The target is a predicted transcriptional regulator from Brachybacterium, possibly a single domain of it.

Target sequence: MHIPLDPSAPEPLYEQIRARLAEAILRGDLGAGQELPSLRGLARDLRVSVITTTRAYNELVADGLVDAVRGKGVFVRAQEPGQVRSRALDRIDTALAEAARTARTAGIGAEELRDRLAHALEEEDR

Starting nanobody, numbered sequentially along the chain: QVQLVESGGGLVQAGGSLRLSCAASGFTFPIEVAYWYRQAPGKEREWVAAIDIEDGTTEYADSVKGRFTISRDNAKNTVYLQMNSLKPEDTAVYYCYVESRRSYWGQGTQVTVSA

Here is the predicted structure of the unmutated complex.
Amino acid sequence: MHIPLDPSAPEPLYEQIRARLAEAILRGDLGAGQELPSLRGLARDLRVSVITTTRAYNELVADGLVDAVRGKGVFVRAQEPGQVRSRALDRIDTALAEAARTARTAGIGAEELRDRLAHALEEEDR
Amino acid sequence: QVQLVESGGGLVQAGGSLRLSCAASGFTFPIEVAYWYRQAPGKEREWVAAIDIEDGTTEYADSVKGRFTISRDNAKNTVYLQMNSLKPEDTAVYYCYVESRRSYWGQGTQVTVSA
Repeated sequence: MHIPLDPSAPEPLYEQIRARLAEAILRGDLGAGQELPSLRGLARDLRVSVITTTRAYNELVADGLVDAVRGKGVFVRAQEPGQVRSRALDRIDTALAEAARTARTAGIGAEELRDRLAHALEEEDR
Repeated sequence: QVQLVESGGGLVQAGGSLRLSCAASGFTFPIEVAYWYRQAPGKEREWVAAIDIEDGTTEYADSVKGRFTISRDNAKNTVYLQMNSLKPEDTAVYYCYVESRRSYWGQGTQVTVSA
């Protein structure tokens, strides 16, 4: 599992960890019932305190993405199909809104945006 | 404007003590987590102590356990590092790192431990 942390980024370290793991769960790279790395193991690998990994995992529990099982560990929760799609669409809409905002500022038109999206979809098929 | 100002560094003989302070100002939201990092010449910056500001939980790197104590005074919005039994290998610039909706770094304070 690769989680690139950037201590110079504006996001707190625990949010960087939470976001990467949430993405992996929603993408299906971490499957339902799969155990997450131990808090200490992850903290060692990422060169952060266990305080940081604990906060990240607590946020994942609050997000409904994992279950903490006392004495056993933290496990990926099964996601209902409608919730997975809804979350994916929300992420897509957020990315598209950001792209549209950037394009408006730069004077890039809708036709060019569509062409760039088509290119991006072809890169994913490779 | 958010500011973190470290103070309390200086020159001290081995076996001595120093207390570092990190005074936070300009924060709109409560500080959530604080770290002390250090960077020795030619080395990567490394964390040495961390505290969860809300519940007071602390953790230390193995190299400083039993010698360093991180603490906070929430009324003064200040985080401290008490450094006892200092060794020459503790010589470094010490940085305060704070998370409050976003992450922030102080400018650092020099600690030099002479033999």

All structures and outcomes here come from computational predictions assessed at the interface, not from measurements.

The first mutant changes T to Y at position 57 in CDR2 and E to W at position 99 in CDR3. It is predicted to bind far worse than the starting design, our baseline. Binder T57 originally rests against target I51, while E99 lies against target P12 and Y14 and hydrogen-bonds to the L13 backbone. The mutant has no reliable pose, so crowding by the large rings is only a possible explanation.

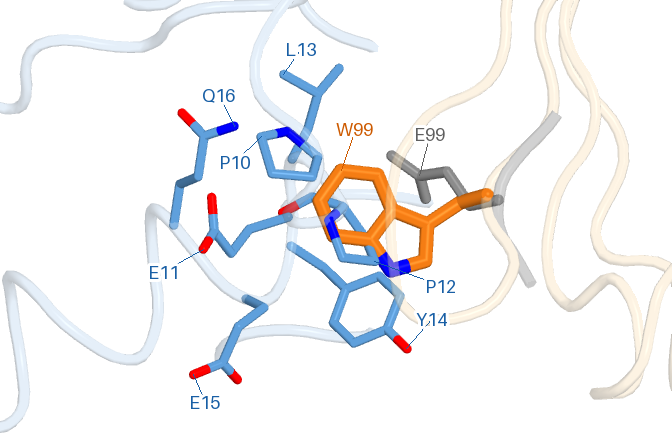
E to W at position 99, overlaid on the baseline pose near target P12, L13 and Y14, with the old side chain gray, the new one orange and target residues blue. Here and below, any dashes link polar atoms that lie close in one sampled model; the discussion ignores those that don't recur across predictions.

Changing I to L at position 51 and E to Q at position 59 in CDR2, with S to R at position 103 in CDR3, is predicted to impair binding severely. In the baseline, binder I51 only grazes the target, S103 hydrogen-bonds to the backbone of target A9 and P10, and E59 hydrogen-bonds to target S49 and the V50 backbone. Glutamine removes a charge and arginine adds one, but without a dependable pose neither can be singled out.

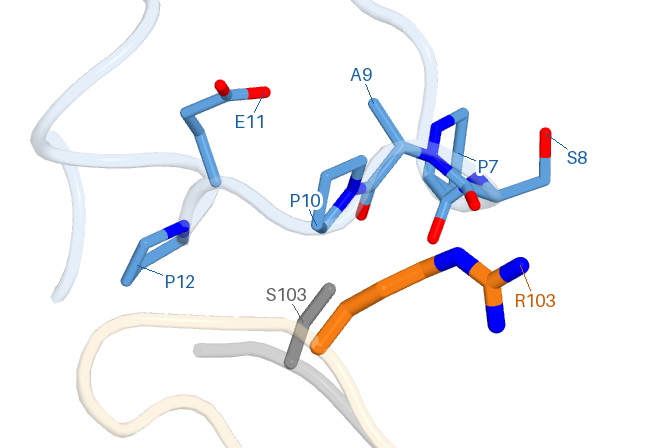
S to R at position 103, overlaid on the baseline pose beside target P7 through P12.

With E to D at position 32 in CDR1 and S to A at position 103, the modelled interaction gets stronger. The shorter D32 keeps the hydrogen bond to target Y14 and now also lies against target R55, whose charge complements its own. A103 loses the bond to target A9 but retains the backbone-to-backbone bond with P10, suggesting that the serine hydroxyl is dispensable. Both edits enter the baseline.

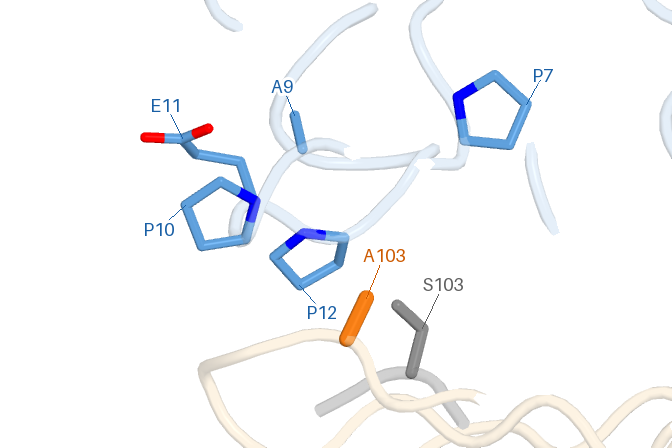
S to A at position 103, beside target A9 and P10.

The next mutant, T to H at position 58 and E to R at position 59 in CDR2, is far inferior by the score. Binder position 58 stays peripheral. R59 contacts target I51 but loses the hydrogen bonds to S49 and V50, probably because arginine cannot accept them as a carboxylate does. Binder D32 also loses its bond to target Y14, although binder Y97 gains one to the L13 backbone.

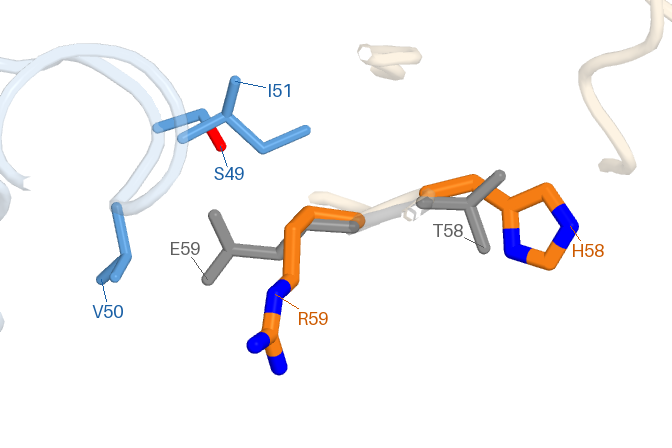
E to R at position 59 and T to H at position 58, near target S49, V50 and I51.

Replacing Y with L at position 35 in CDR1 and E with T at position 54 in CDR2 is predicted to weaken binding greatly. Binder Y35 had hydrogen-bonded to target T52 and the S49 backbone, which leucine's side chain cannot do, and E54 had formed a salt bridge with target R55. The nanobody now docks differently, with L35 against target T54 and binder T54 bonded to target R40. The lost polar contacts may have helped fix the original orientation.

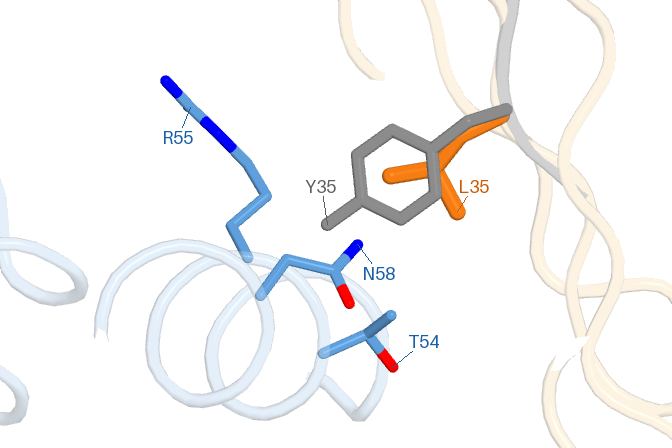
Y to L at position 35, with the baseline binder overlaid on the new pose near target T54, R55 and N58.

A mutant combining D to I at position 32 with two CDR3 edits, Y to F at position 97 and R to Y at position 102, is predicted to bind better. I32 gives up a hydrogen bond and instead packs against target Y14 and R55. F97 keeps the contact with target L13, and Y102 settles against target P10, which arginine had only brushed. Added nonpolar contact plausibly explains the gain, though the individual contributions are unknown. All three edits are carried forward.

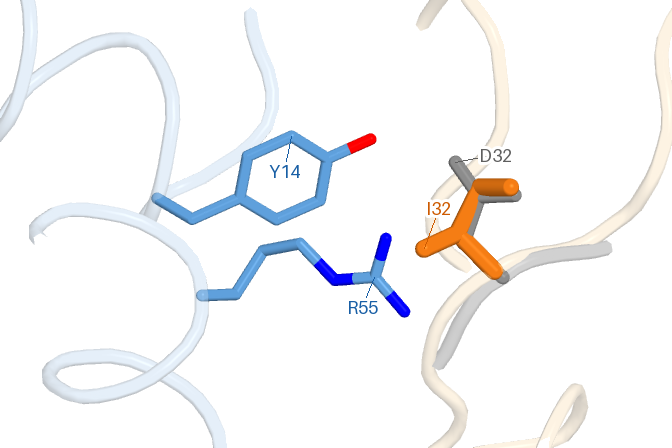
D to I at position 32, beside target Y14 and R55.

After I to V at position 32 and E to S at position 99, the modelled interaction gets much weaker. V32 still reaches target R55 but no longer Y14. S99 retains only target P12, losing both Y14 and the bond to the L13 backbone, and binder Y35 disengages from target S49. Both replacements appear too short to span the gaps their predecessors filled.

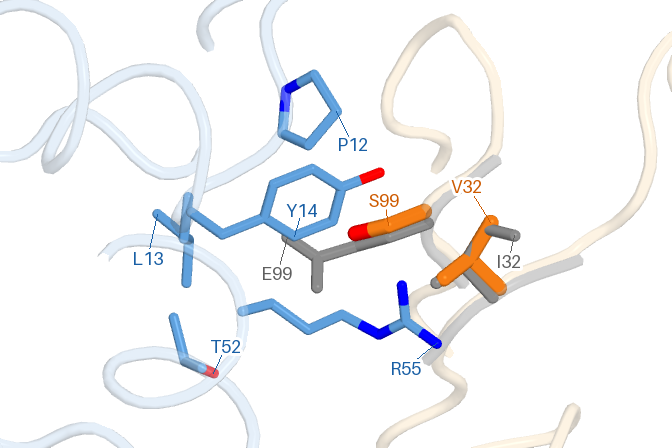
E to S at position 99 and I to V at position 32, near target P12, L13, Y14 and R55.

Changing T to I at position 57 and E to I at position 59 is predicted to impair binding heavily. No trustworthy pose emerges. Isoleucine might seem a good neighbor for target V50 and I51, but its side chain cannot make the hydrogen bonds that binder E59 makes to S49 and the V50 backbone.

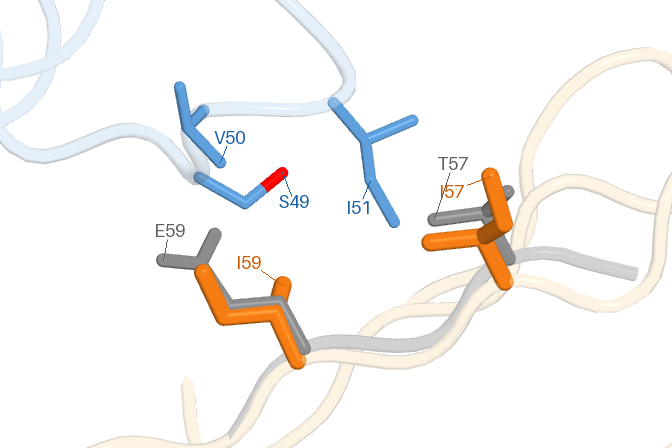
E to I at position 59 and T to I at position 57, near target S49, V50 and I51.

The pair V to I at position 33 in CDR1 and D to A at position 52 in CDR2 is predicted to improve binding. Binder I33 adds target R55 to the Y14 and I51 contacts that valine made in the baseline. A52 has little contact with the target, and the salt bridges from binder D52 and E54 to target R55 both disappear. Closer packing may outweigh these ion pairs, which are costly to strip of water. This mutant becomes the baseline.

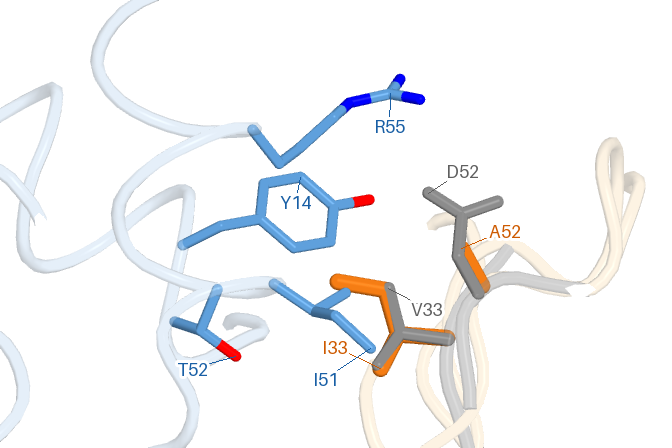
V to I at position 33 and D to A at position 52, near target Y14, I51 and R55.

Reverting I to V at position 33, together with I to V at position 51, gives a mutant inferior by the score. V33 keeps target I51 but loses Y14 and R55, while binder E99 picks up packing against target L13. Binder position 51 remains marginal to the interface, so the shorter side chain at 33 is the likelier cause, although the edits are not separated.

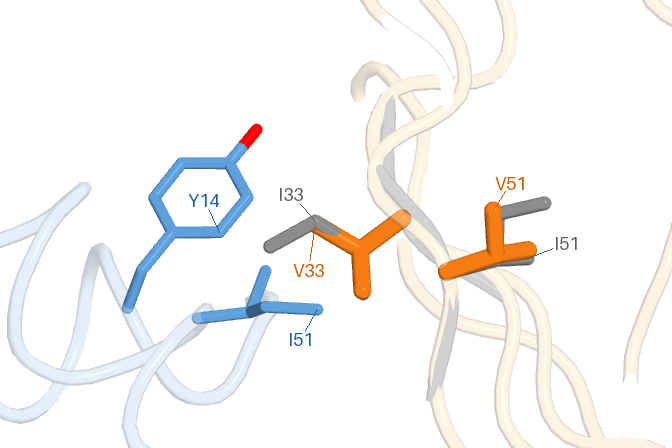
I to V at positions 33 and 51, with the baseline binder overlaid on the new pose near target Y14 and I51.

With I to P at position 33 and Y to S at position 35, the nanobody is predicted to bind worse. P33 contacts only target I51, and S35 seems too short to replace tyrosine's hydrogen bonds. Binder I32 and T57 also lose their packing. New framework contacts, from binder Y37 to target L13 and V48 and from binder E46 to target R47, apparently do not compensate.

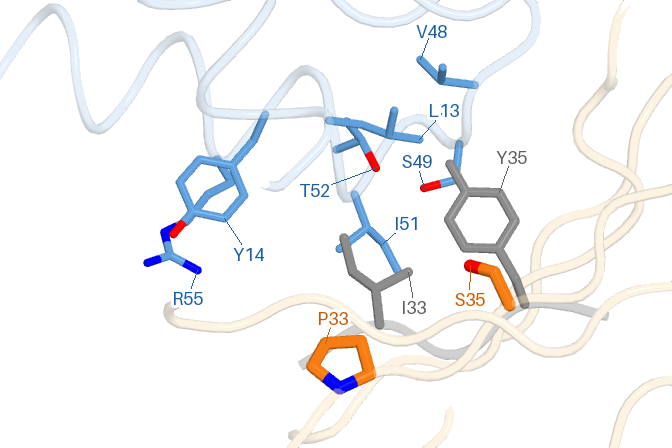
I to P at position 33 and Y to S at position 35, near target Y14, S49, I51 and T52.

Combining Y to S at position 35, E to V at position 59 and S to L at position 100 in CDR3 makes the modelled interaction far weaker. S35 has no stable partner, and V59 lies against target V50 and I51 without hydrogen bonding. L100 preserves serine's bond to target Y14, which uses the binder's backbone. Binder A52 gains packing while I32 and T57 lose some, but the likeliest cause is losing both polar anchors around target S49.

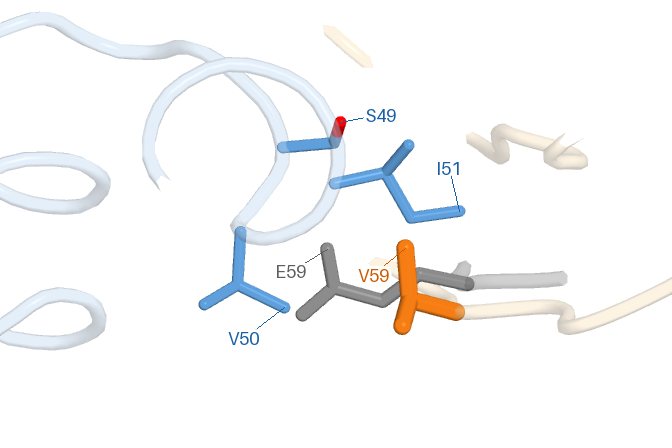
E to V at position 59, near target S49, V50 and I51.

The edits T to W at position 57, E to S at position 99 and S to N at position 100 are predicted to weaken binding sharply. The pose is too uncertain to interpret. Binder W57 puts a large ring where threonine met target I51, and S99 again removes the carboxylate beside the target L13 backbone. Either could contribute.

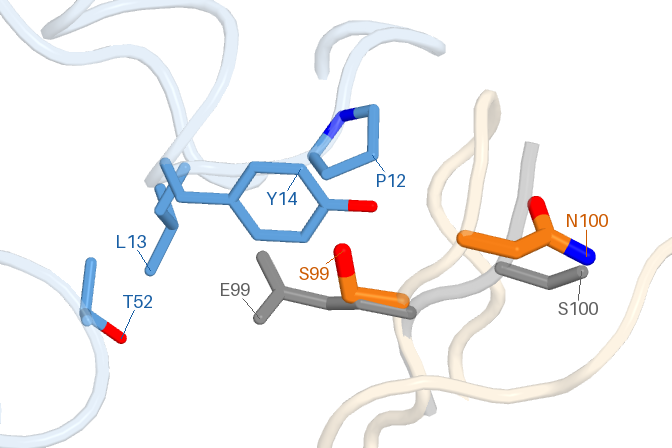
E to S at position 99 and S to N at position 100, overlaid on the baseline pose near target P12, L13 and Y14.

A mutant with A to L at position 52 and R to L at position 101 in CDR3 is predicted to bind much worse. Before and after, these binder positions only skim target I51 and P12, respectively, so their own contacts do not explain the result. Binder Y35 loses its packing and hydrogen bond with target S49, which suggests an indirect disturbance.

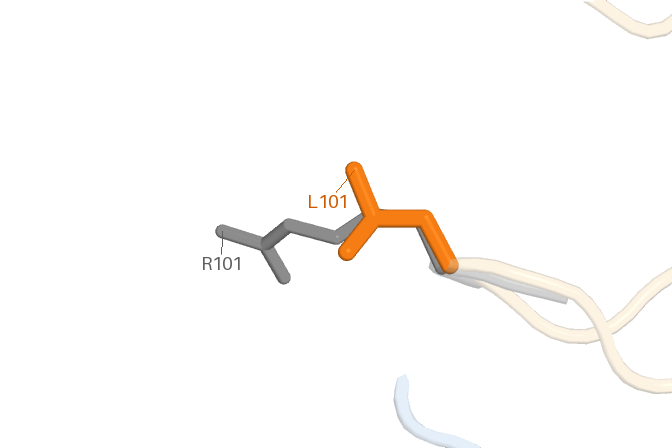
R to L at position 101, with no target residue close enough to be drawn.

Changing I to L at position 51, F to M at position 97 and S to I at position 100 leaves the mutant far inferior by the score. Flexible methionine replaces the binder ring that rested on target L13, and branched isoleucine might strain the binder backbone that bonded to target Y14. With no convincing pose, the cause remains open.

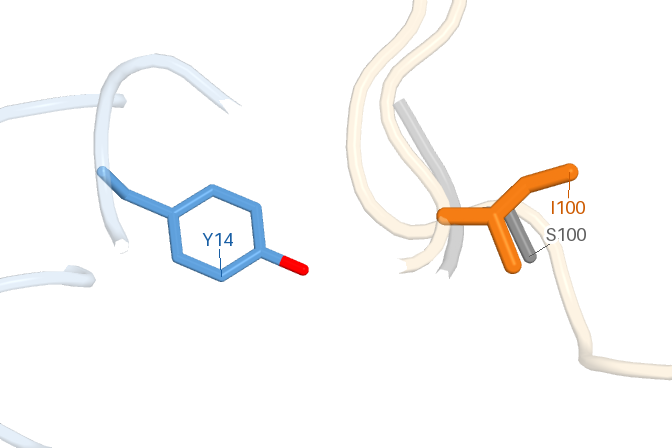
S to I at position 100, overlaid on the baseline pose beside target Y14.

With I to L at position 33 and E to D at position 59, predicted binding is essentially unchanged. Binder L33 keeps target Y14 and I51 and trades R55 for T52. D59 preserves both hydrogen bonds, to target S49 and the V50 backbone, suggesting that the carboxylate matters more than the length of its stem. The baseline is retained.

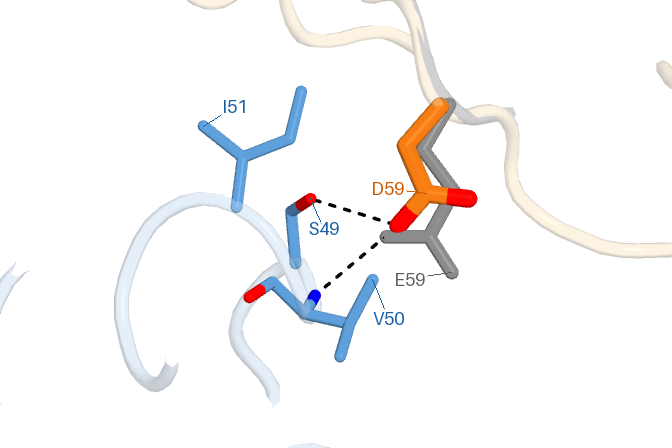
E to D at position 59, near target S49, V50 and I51.

The combination of Y to M at position 35 and E to T at position 59 is predicted to impair binding greatly. M35 makes only glancing contact with target T52. T59 packs against target V50 and I51, but its hydroxyl does not recover glutamate's hydrogen bonds. Binder A52 gains contact with target I51, yet nonpolar packing again seems a poor substitute for the bonds around S49.

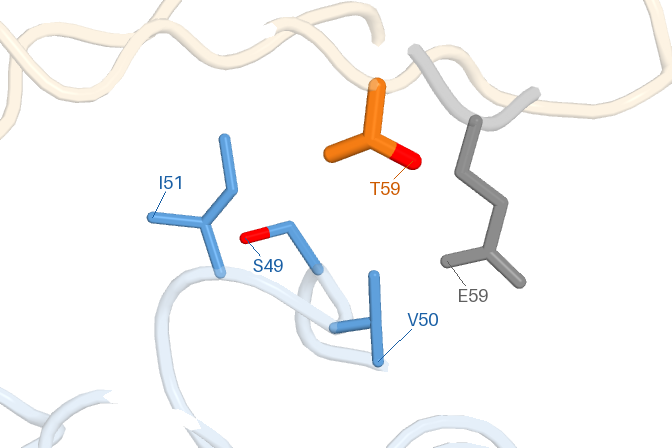
E to T at position 59, near target S49, V50 and I51.

The best design overall is the baseline established by the edits at positions 33 and 52. It carries I32, I33, A52, F97, Y102 and A103, has a confidently modelled interface, and is predicted to bind far better than the starting nanobody.

Final sequence: QVQLVESGGGLVQAGGSLRLSCAASGFTFPIIIAYWYRQAPGKEREWVAAIAIEDGTTEYADSVKGRFTISRDNAKNTVYLQMNSLKPEDTAVYYCFVESRYAYWGQGTQVTVSA

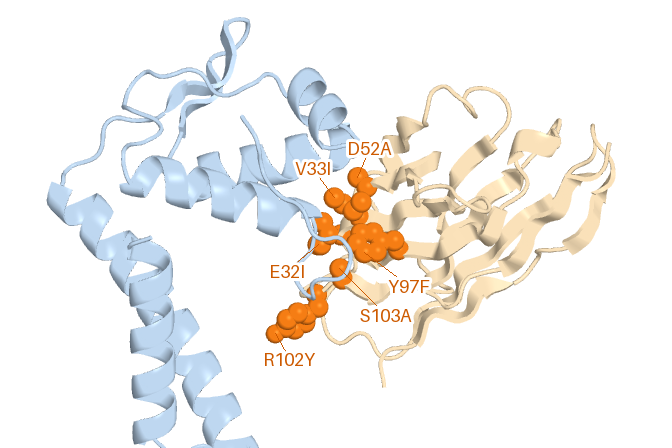
The whole final complex, with the target pale blue, the binder pale orange and side chains that differ from the start as orange spheres.

For this target, the predictions favor three polar anchors on the binder: Y35 for target S49 and T52, a carboxylate at 59 (E or D) for S49 and the V50 backbone, and E99 for the L13 backbone. Every mutant that removes one fares worse, although always alongside other edits.

Around these anchors, the predictions favor nonpolar packing. Isoleucine at binder position 32 and isoleucine or leucine at 33 cover the helical surface formed by target Y14, I51 and R55, where salt bridges appear dispensable. Aromatic rings at 97 and 102 meet target L13 and P10, while small residues at 100 and 103 accompany backbone hydrogen bonds to Y14 and P10. Framework W47 and W105, never varied, rest on the target loops at V48 and S49 and at P7.

The predictions argue against trading the anchors' hydrogen bonds for hydrophobic contact or shortening the side chains at 32 and 33. More tentatively, they also disfavor replacing T57 or A52 with bulky hydrophobic residues.